Designing a nanobody against a Georgenia muralis exported protein

A tyrosine supplies the only aromatic side chain in this binding site, amid strands rich in threonine and alanine and a scattering of acidic residues. The target is the alternate signal-mediated exported protein of Georgenia muralis, possibly a single domain of it, and the binder is a nanobody. All structures and outcomes here are computed predictions, and none comes from an experiment.

Target sequence: MGTESWEDESPDAVDPDWDPATDKLVPGDTVTLTVPVAVTAVGKNLAGRIHLDRMAFDTAGFGPNFTVAYDVAPAPEAGVIDEADGSVSFLRDDMIDDEIDATGTVTFALSSAASLDEAESATALLSNAKFVTTQLRPTQP

Starting binder: QVQLVESGGGLVQAEGSLRLSCLVSGDHLFRLPMGWYRQAPGKQREFVARIRIRGGTNYADSVRGRFTISKDNSKKTLYLQMGSLQPEDTAVYYCRLDTYPPYWGQGTQVTVSS

The predicted pose of the binder on its target:
Amino acid sequence: MGTESWEDESPDAVDPDWDPATDKLVPGDTVTLTVPVAVTAVGKNLAGRIHLDRMAFDTAGFGPNFTVAYDVAPAPEAGVIDEADGSVSFLRDDMIDDEIDATGTVTFALSSAASLDEAESATALLSNAKFVTTQLRPTQP
Amino acid sequence: QVQLVESGGGLVQAEGSLRLSCLVSGDHLFRLPMGWYRQAPGKQREFVARIRIRGGTNYADSVRGRFTISKDNSKKTLYLQMGSLQPEDTAVYYCRLDTYPPYWGQGTQVTVSS
């Protein structure tokens, strides 16, 4: 069972709970999503990368006032590569098990200099946060 | 706008210690994941240490046990405490926000003499 959770990590937040159905970002807010990630790798030559789906955010058009960061924290003994960009890469043959369990974390930070329009646009993007696996294909000789 | 400013580098004898600092400008950036990277002459930039979003740390094998990364959110400053320094630790050390896009500092030179 995977249960995601949202936290308000704004500097002055009194209540750390964040309800994505009702709460809205305002300038200066920081919120963090934590989600369990499980991937089953089938296929001897399968290689992949677990990462945040950035295409939903690449078209947002925000300037420096809205920042997204993520990481994937693999379970110990997963036999995977922890990448500098926060993603995790794997080759099936290097894995200890054929399942990868990890915790995905995404932080959304909105500058206090952001406009209310930027805050509204950023709020609309929070629901786009999801972790995906992209298949990596080695170059064939 | 977004600036990371490293300080604390210098010349130190082998087995010595240094503490590097990285000050982050920008009010929305101080809670984001950050790390230290280094580049020795003629080599590619390599990972040294990182603090994850939830505060967990990760270190390159070559520095584990000798270096400690920490962050002071109230001062918006990332630290790297380097102990038991060896000549192979000589490099330019860079602070980085591990964000999209990433942001890099200008680097600070650490030179360890034998």

Numbering runs sequentially along each chain and follows no antibody scheme. Each trial makes one substitution in the reference, the best design so far, which at first is the starting binder.

1. Would T99F make the binder better? Prediction: Probably not; it looks worse. In CDR3, the binder's T99 rests against target T67 and A69. With phenylalanine there, the binder cannot be placed reliably on the target. The ring may be too bulky for the spot, though no contacts are available to confirm this.

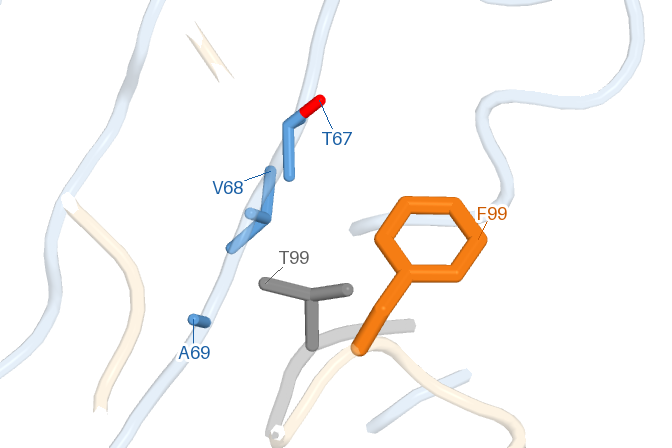
T99F beside target T67, V68 and A69, with the old side chain in gray, the new one in orange and target residues in blue. The close-ups each come from a single predicted structure, whose polar contacts are dashed; the text follows the consensus of the predictions, so the two can differ.

2. What is the verdict on I53T: tighter, looser or the same binding? Prediction: Looser. The binder's I53, in CDR2, lies against target Y70, D71 and T105 through T107, and its backbone hydrogen-bonds to D71. The threonine variant has no dependable bound arrangement. Threonine keeps the branched shape but is smaller and polar, which suggests that nonpolar surface matters here.

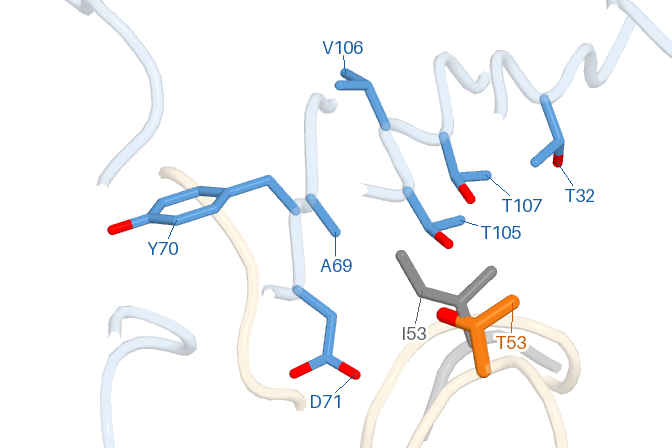
I53T with target Y70, D71, T105, V106 and T107.

3. Should P33E be considered a downgrade from the reference? Prediction: Yes, a downgrade. The binder's P33, in CDR1, sits against target A69, and with glutamate it is unclear how the two proteins would meet. A long, charged side chain may fit poorly against alanine's methyl group, and the loop may also miss proline's rigidity.

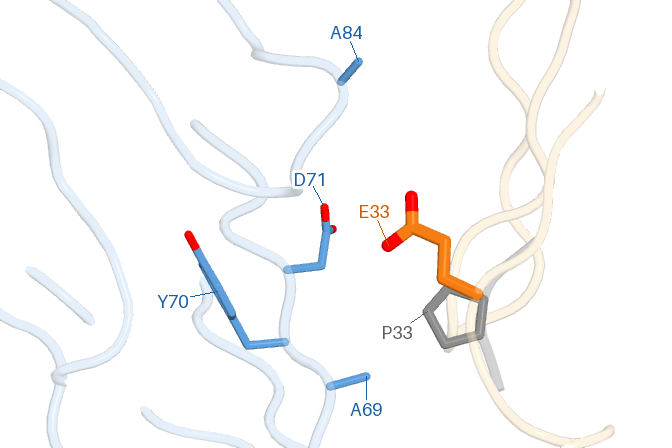
P33E with target A69, Y70, D71 and A84.

4. Does R50K improve complementarity with the target? Prediction: Yes, binding improves. The binder's R50, in CDR2, only grazes target D82, E83 and A84. Lysine forms a salt bridge with D82, hydrogen-bonds to the E83 backbone and packs against A84. The charge is unchanged, so its slimmer tip probably fits better. Binder F30 loses contact with target P11, and binder L32 with target T67, yet R50K joins the reference.

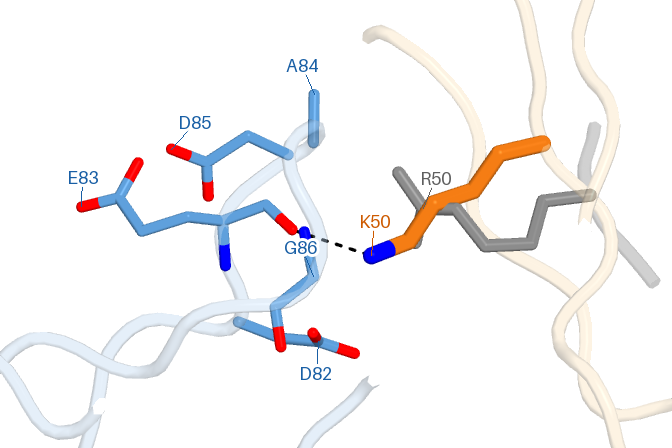
R50K with target D82, E83 and A84.

5. Does Y100L hurt binding to the target? Prediction: No, it helps. In the current reference, Y100 of CDR3 leans only on target R54. Leucine keeps that contact and restores packing on target Y70 and a backbone-to-backbone hydrogen bond with V68, both present in the starting design. The smaller side chain may let the loop settle closer. Elsewhere, binder L29 regains contact with target T67, while binder D27 loses its hydrogen bonding to target S112. Y100L is carried forward.

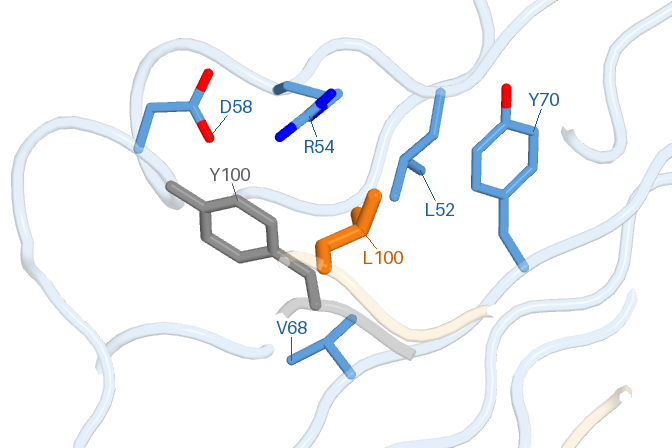
Y100L with target R54, V68 and Y70.

6. Is R52L an upgrade over the reference? Prediction: No, it is a downgrade. The binder's R52, in CDR2, lies along target D71 and A73 and forms a salt bridge with D82. Leucine retains only the D71 contact, and binder K50 loses its own bridge to D82 as well. This acidic patch seems to favor a long, positive side chain.

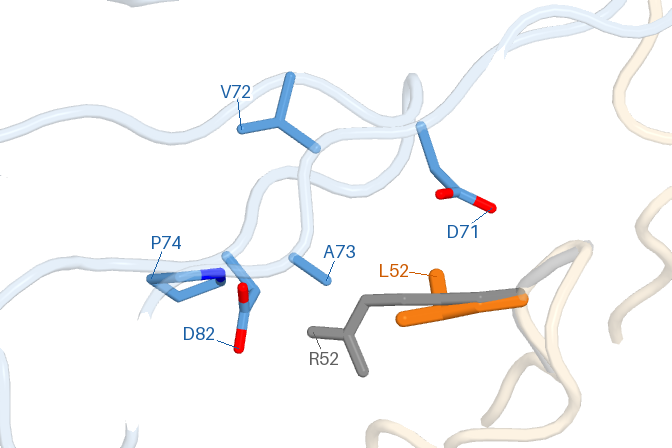
R52L with target D71, A73 and D82.

7. Would I53P make the binder better? Prediction: Probably not; it looks worse. Proline keeps no lasting contact with the target, giving up isoleucine's packing on Y70, D71, T105 and V106 and its backbone bond to D71. Proline lacks an amide hydrogen and restricts the backbone, so it may reshape CDR2. Binder R54 also loses its hydrogen bond to target T34, and new salt bridges from binder K50 and R52 to target D71 do not compensate.

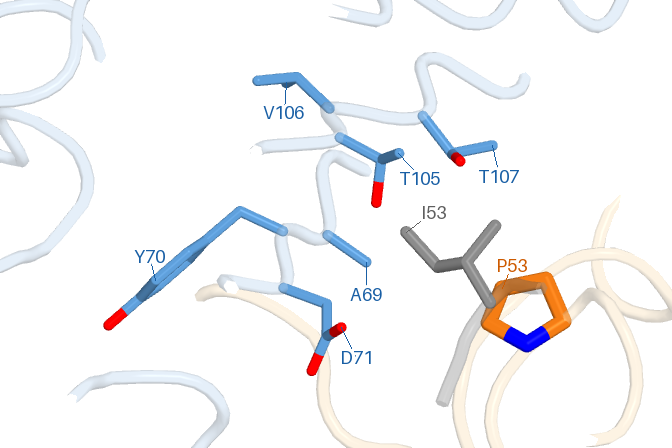
I53P with target Y70, D71, T105 and V106.

8. Does I53V give tighter, looser or the same binding? Prediction: About the same. Valine gives up isoleucine's packing and backbone bond, and merely brushes target E9, T32 and T107. Meanwhile binder L32 meets target A109, and binder K50 and R52 bridge to target D71. Those bridges also appear with proline, so they cannot be the whole explanation. A branched, nonpolar side chain may be enough here, but I53 stays in the reference.

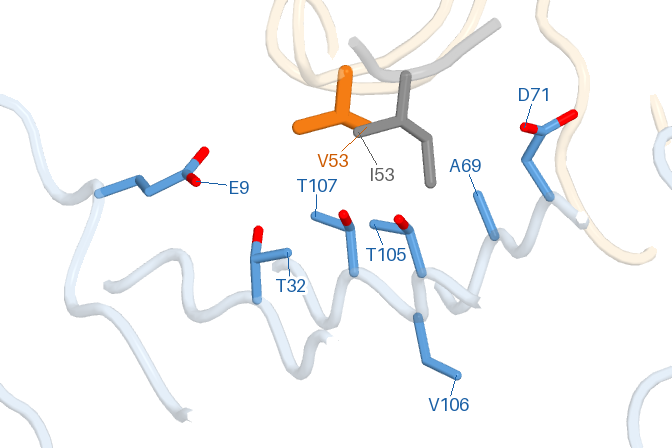
I53V with target E9, T32, D71 and T107.

9. Is I53R a step down from the reference? Prediction: Yes, a step down. Arginine trades isoleucine's strand contacts for packing and a salt bridge with target E9, and binder K50 and R52 again bridge to target D71. However, binder R31 loses its hydrogen bond to the target's E9 backbone, and binder R54 its bond to target T34. The added charge pairs apparently cannot make up for the lost fit.

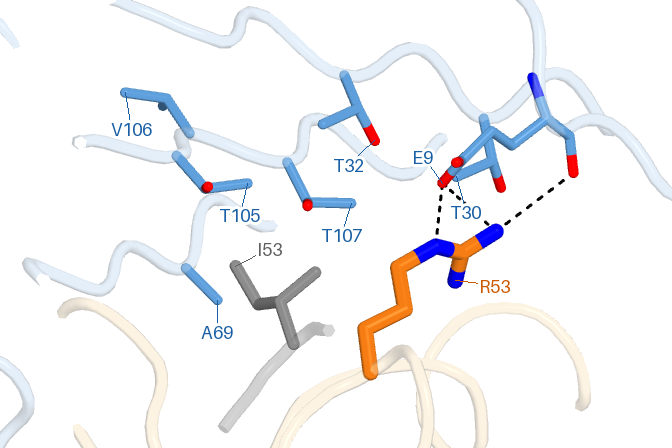
I53R with target E9, T32, T105 and V106.

10. Does N58R improve the fit at the interface? Prediction: No, binding is essentially unchanged. The binder's N58, in CDR2, touches target D82 and hydrogen-bonds to its backbone. Arginine keeps the touch, loses the bond and forms no salt bridge. Its polar, positive tip may suit the acidic surroundings well enough to break even. The reference keeps N58.

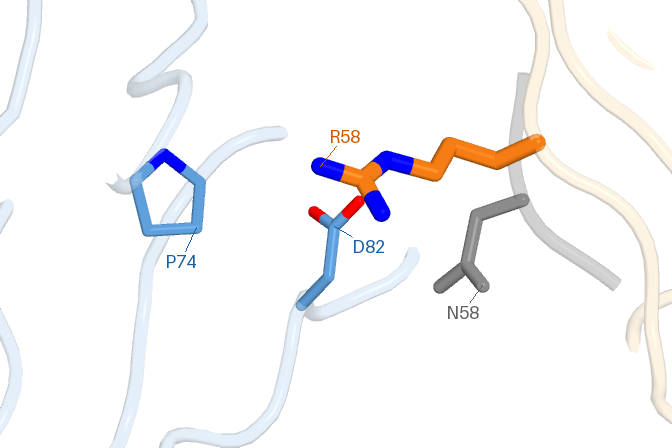
N58R with target P74 and D82.

11. Does D98L harm binding? Prediction: No, it helps. At this CDR3 position, aspartate and leucine alike make only glancing contact with target A69 and A84, so the contacts do not explain the gain. One possibility is that a nonpolar side chain is more comfortable than a charged one near these alanines. D98L joins R50K and Y100L in the reference.

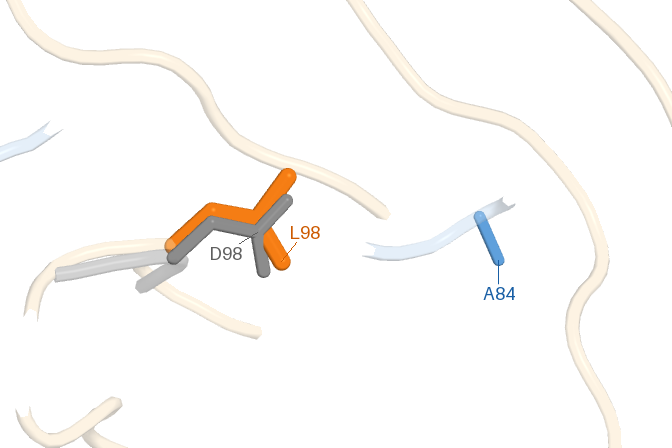
D98L with target A84.

12. Is I53Y an upgrade for binding? Prediction: No, it is a large downgrade. Tyrosine leaves isoleucine's contacts behind, hydrogen-bonding to target E9 and packing on E9, T32 and T107, while binder R31 stops packing on E9. Binder D27 gains a hydrogen bond to target S111, binder Y37 meets target A84, and binder R52 bridges to target D71, all without rescuing the design. The ring is probably too large for the space isoleucine occupies.

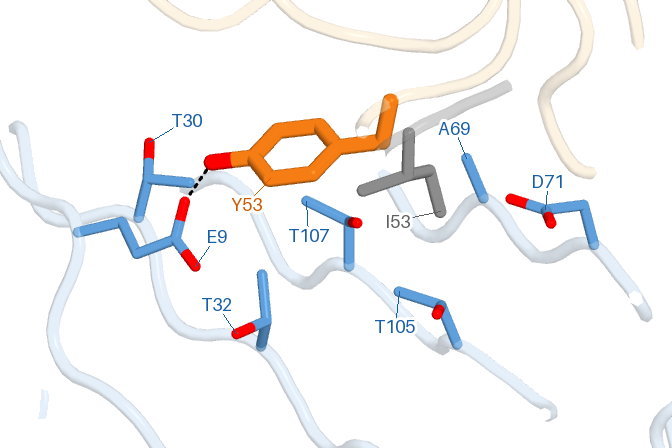
I53Y with target E9, T32, D71 and T107.

13. Would P33R make the binder better? Prediction: Probably not; it looks far worse. Proline's contact with target A69 gives way to a complex with no trustworthy geometry. Since glutamate also fares poorly here, the sign of the charge is unlikely to be the issue. The position seems to need something compact and uncharged, or proline's particular backbone shape.

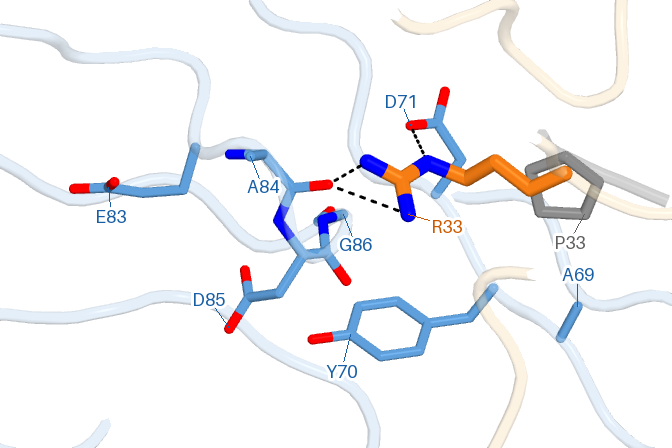
P33R with target A69, D71, E83 and A84.

14. What is the verdict on L98K: tighter, looser or the same? Prediction: Much looser. The binder's L98 only skims target A69 and A84, yet with lysine the binder finds no convincing position on the target. Leucine outperforms both aspartate and lysine, which suggests that charge of either sign is unwelcome here, even against an acidic target.

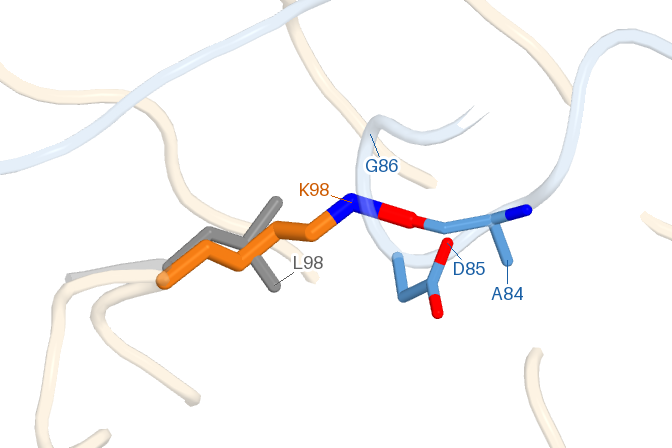
L98K with target A84, D85 and G86.

15. Should R52N count as a downgrade from the reference? Prediction: Yes, a large one. Asparagine still touches target D71 but loses arginine's contact with A73 and its salt bridge to D82. Next door, binder I53 loses both its packing and its backbone bond to target D71. As with leucine, a shorter, neutral side chain appears unable to do arginine's job, and the disturbance spreads to a neighbor.

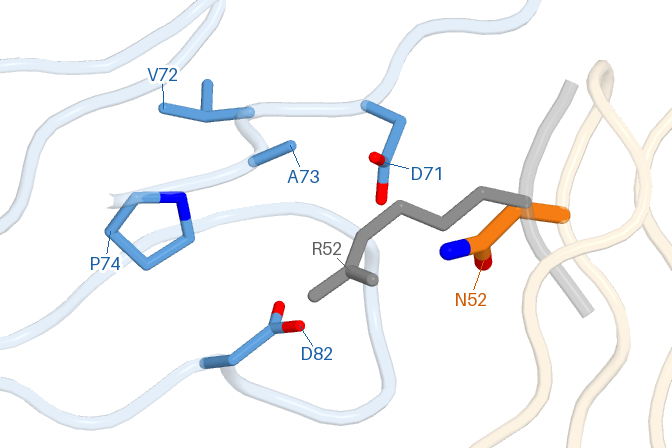
R52N with target D71, A73 and D82.

16. Does N58I improve complementarity with the target? Prediction: No, binding worsens. In this reference, binder N58 hydrogen-bonds to both the side chain and the backbone of target D82, whereas isoleucine only packs against it. Binder L32 gains contact with target A109, and binder K50 a hydrogen bond to the target's A84 backbone, but these fall short. Arginine is tolerated without such bonds to D82, so the trouble may be a wholly nonpolar group beside a carboxylate.

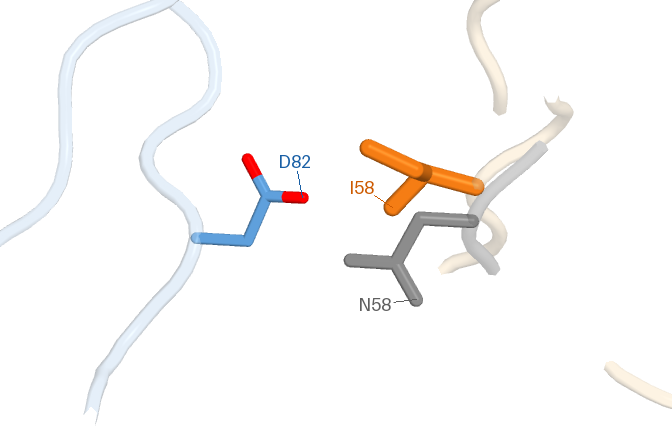
N58I with target D82.

The best design overall carries R50K, Y100L and D98L. It is predicted to be far better than the starting binder, although confidence in its modelled interface is only moderate.

Final binder: QVQLVESGGGLVQAEGSLRLSCLVSGDHLFRLPMGWYRQAPGKQREFVAKIRIRGGTNYADSVRGRFTISKDNSKKTLYLQMGSLQPEDTAVYYCRLLTLPPYWGQGTQVTVSS

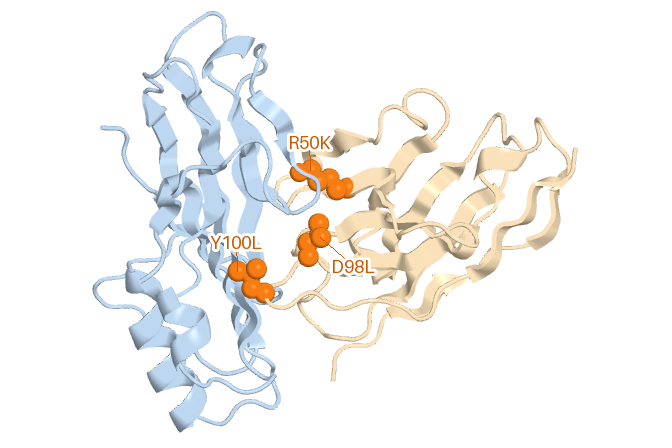
The whole final complex, with the target in pale blue, the binder in pale orange and the side chains that differ from the start as orange spheres.

What does this target want from a binder? The predictions favor an interface carried largely by CDR2, with positive side chains placed precisely against acidic ones. Binder K50 and R52 pair with target D82, lysine being preferred to arginine at 50 and arginine to the shorter, neutral residues at 52. Binder R54 pairs with target E7 and E9, though it is never varied. Binder position 58 favors a polar side chain, asparagine or arginine, beside target D82.

Against the strands, the predictions favor modest, uncharged side chains. Binder position 53 suits isoleucine, lying on target Y70, D71, T105 and V106, with valine about as good. Leucine is preferred at binder 100, against target R54 and Y70, and at binder 98 despite its faint contacts. Binder P33 and T99 are best kept, against target A69 and T67 respectively.

The predictions argue against aromatic rings at binder positions 53, 99 and 100, charges at 33, 53 and 98, threonine or proline at 53, and isoleucine at 58. Even on this acidic target, extra positive charge brings no predicted gain at any position tried.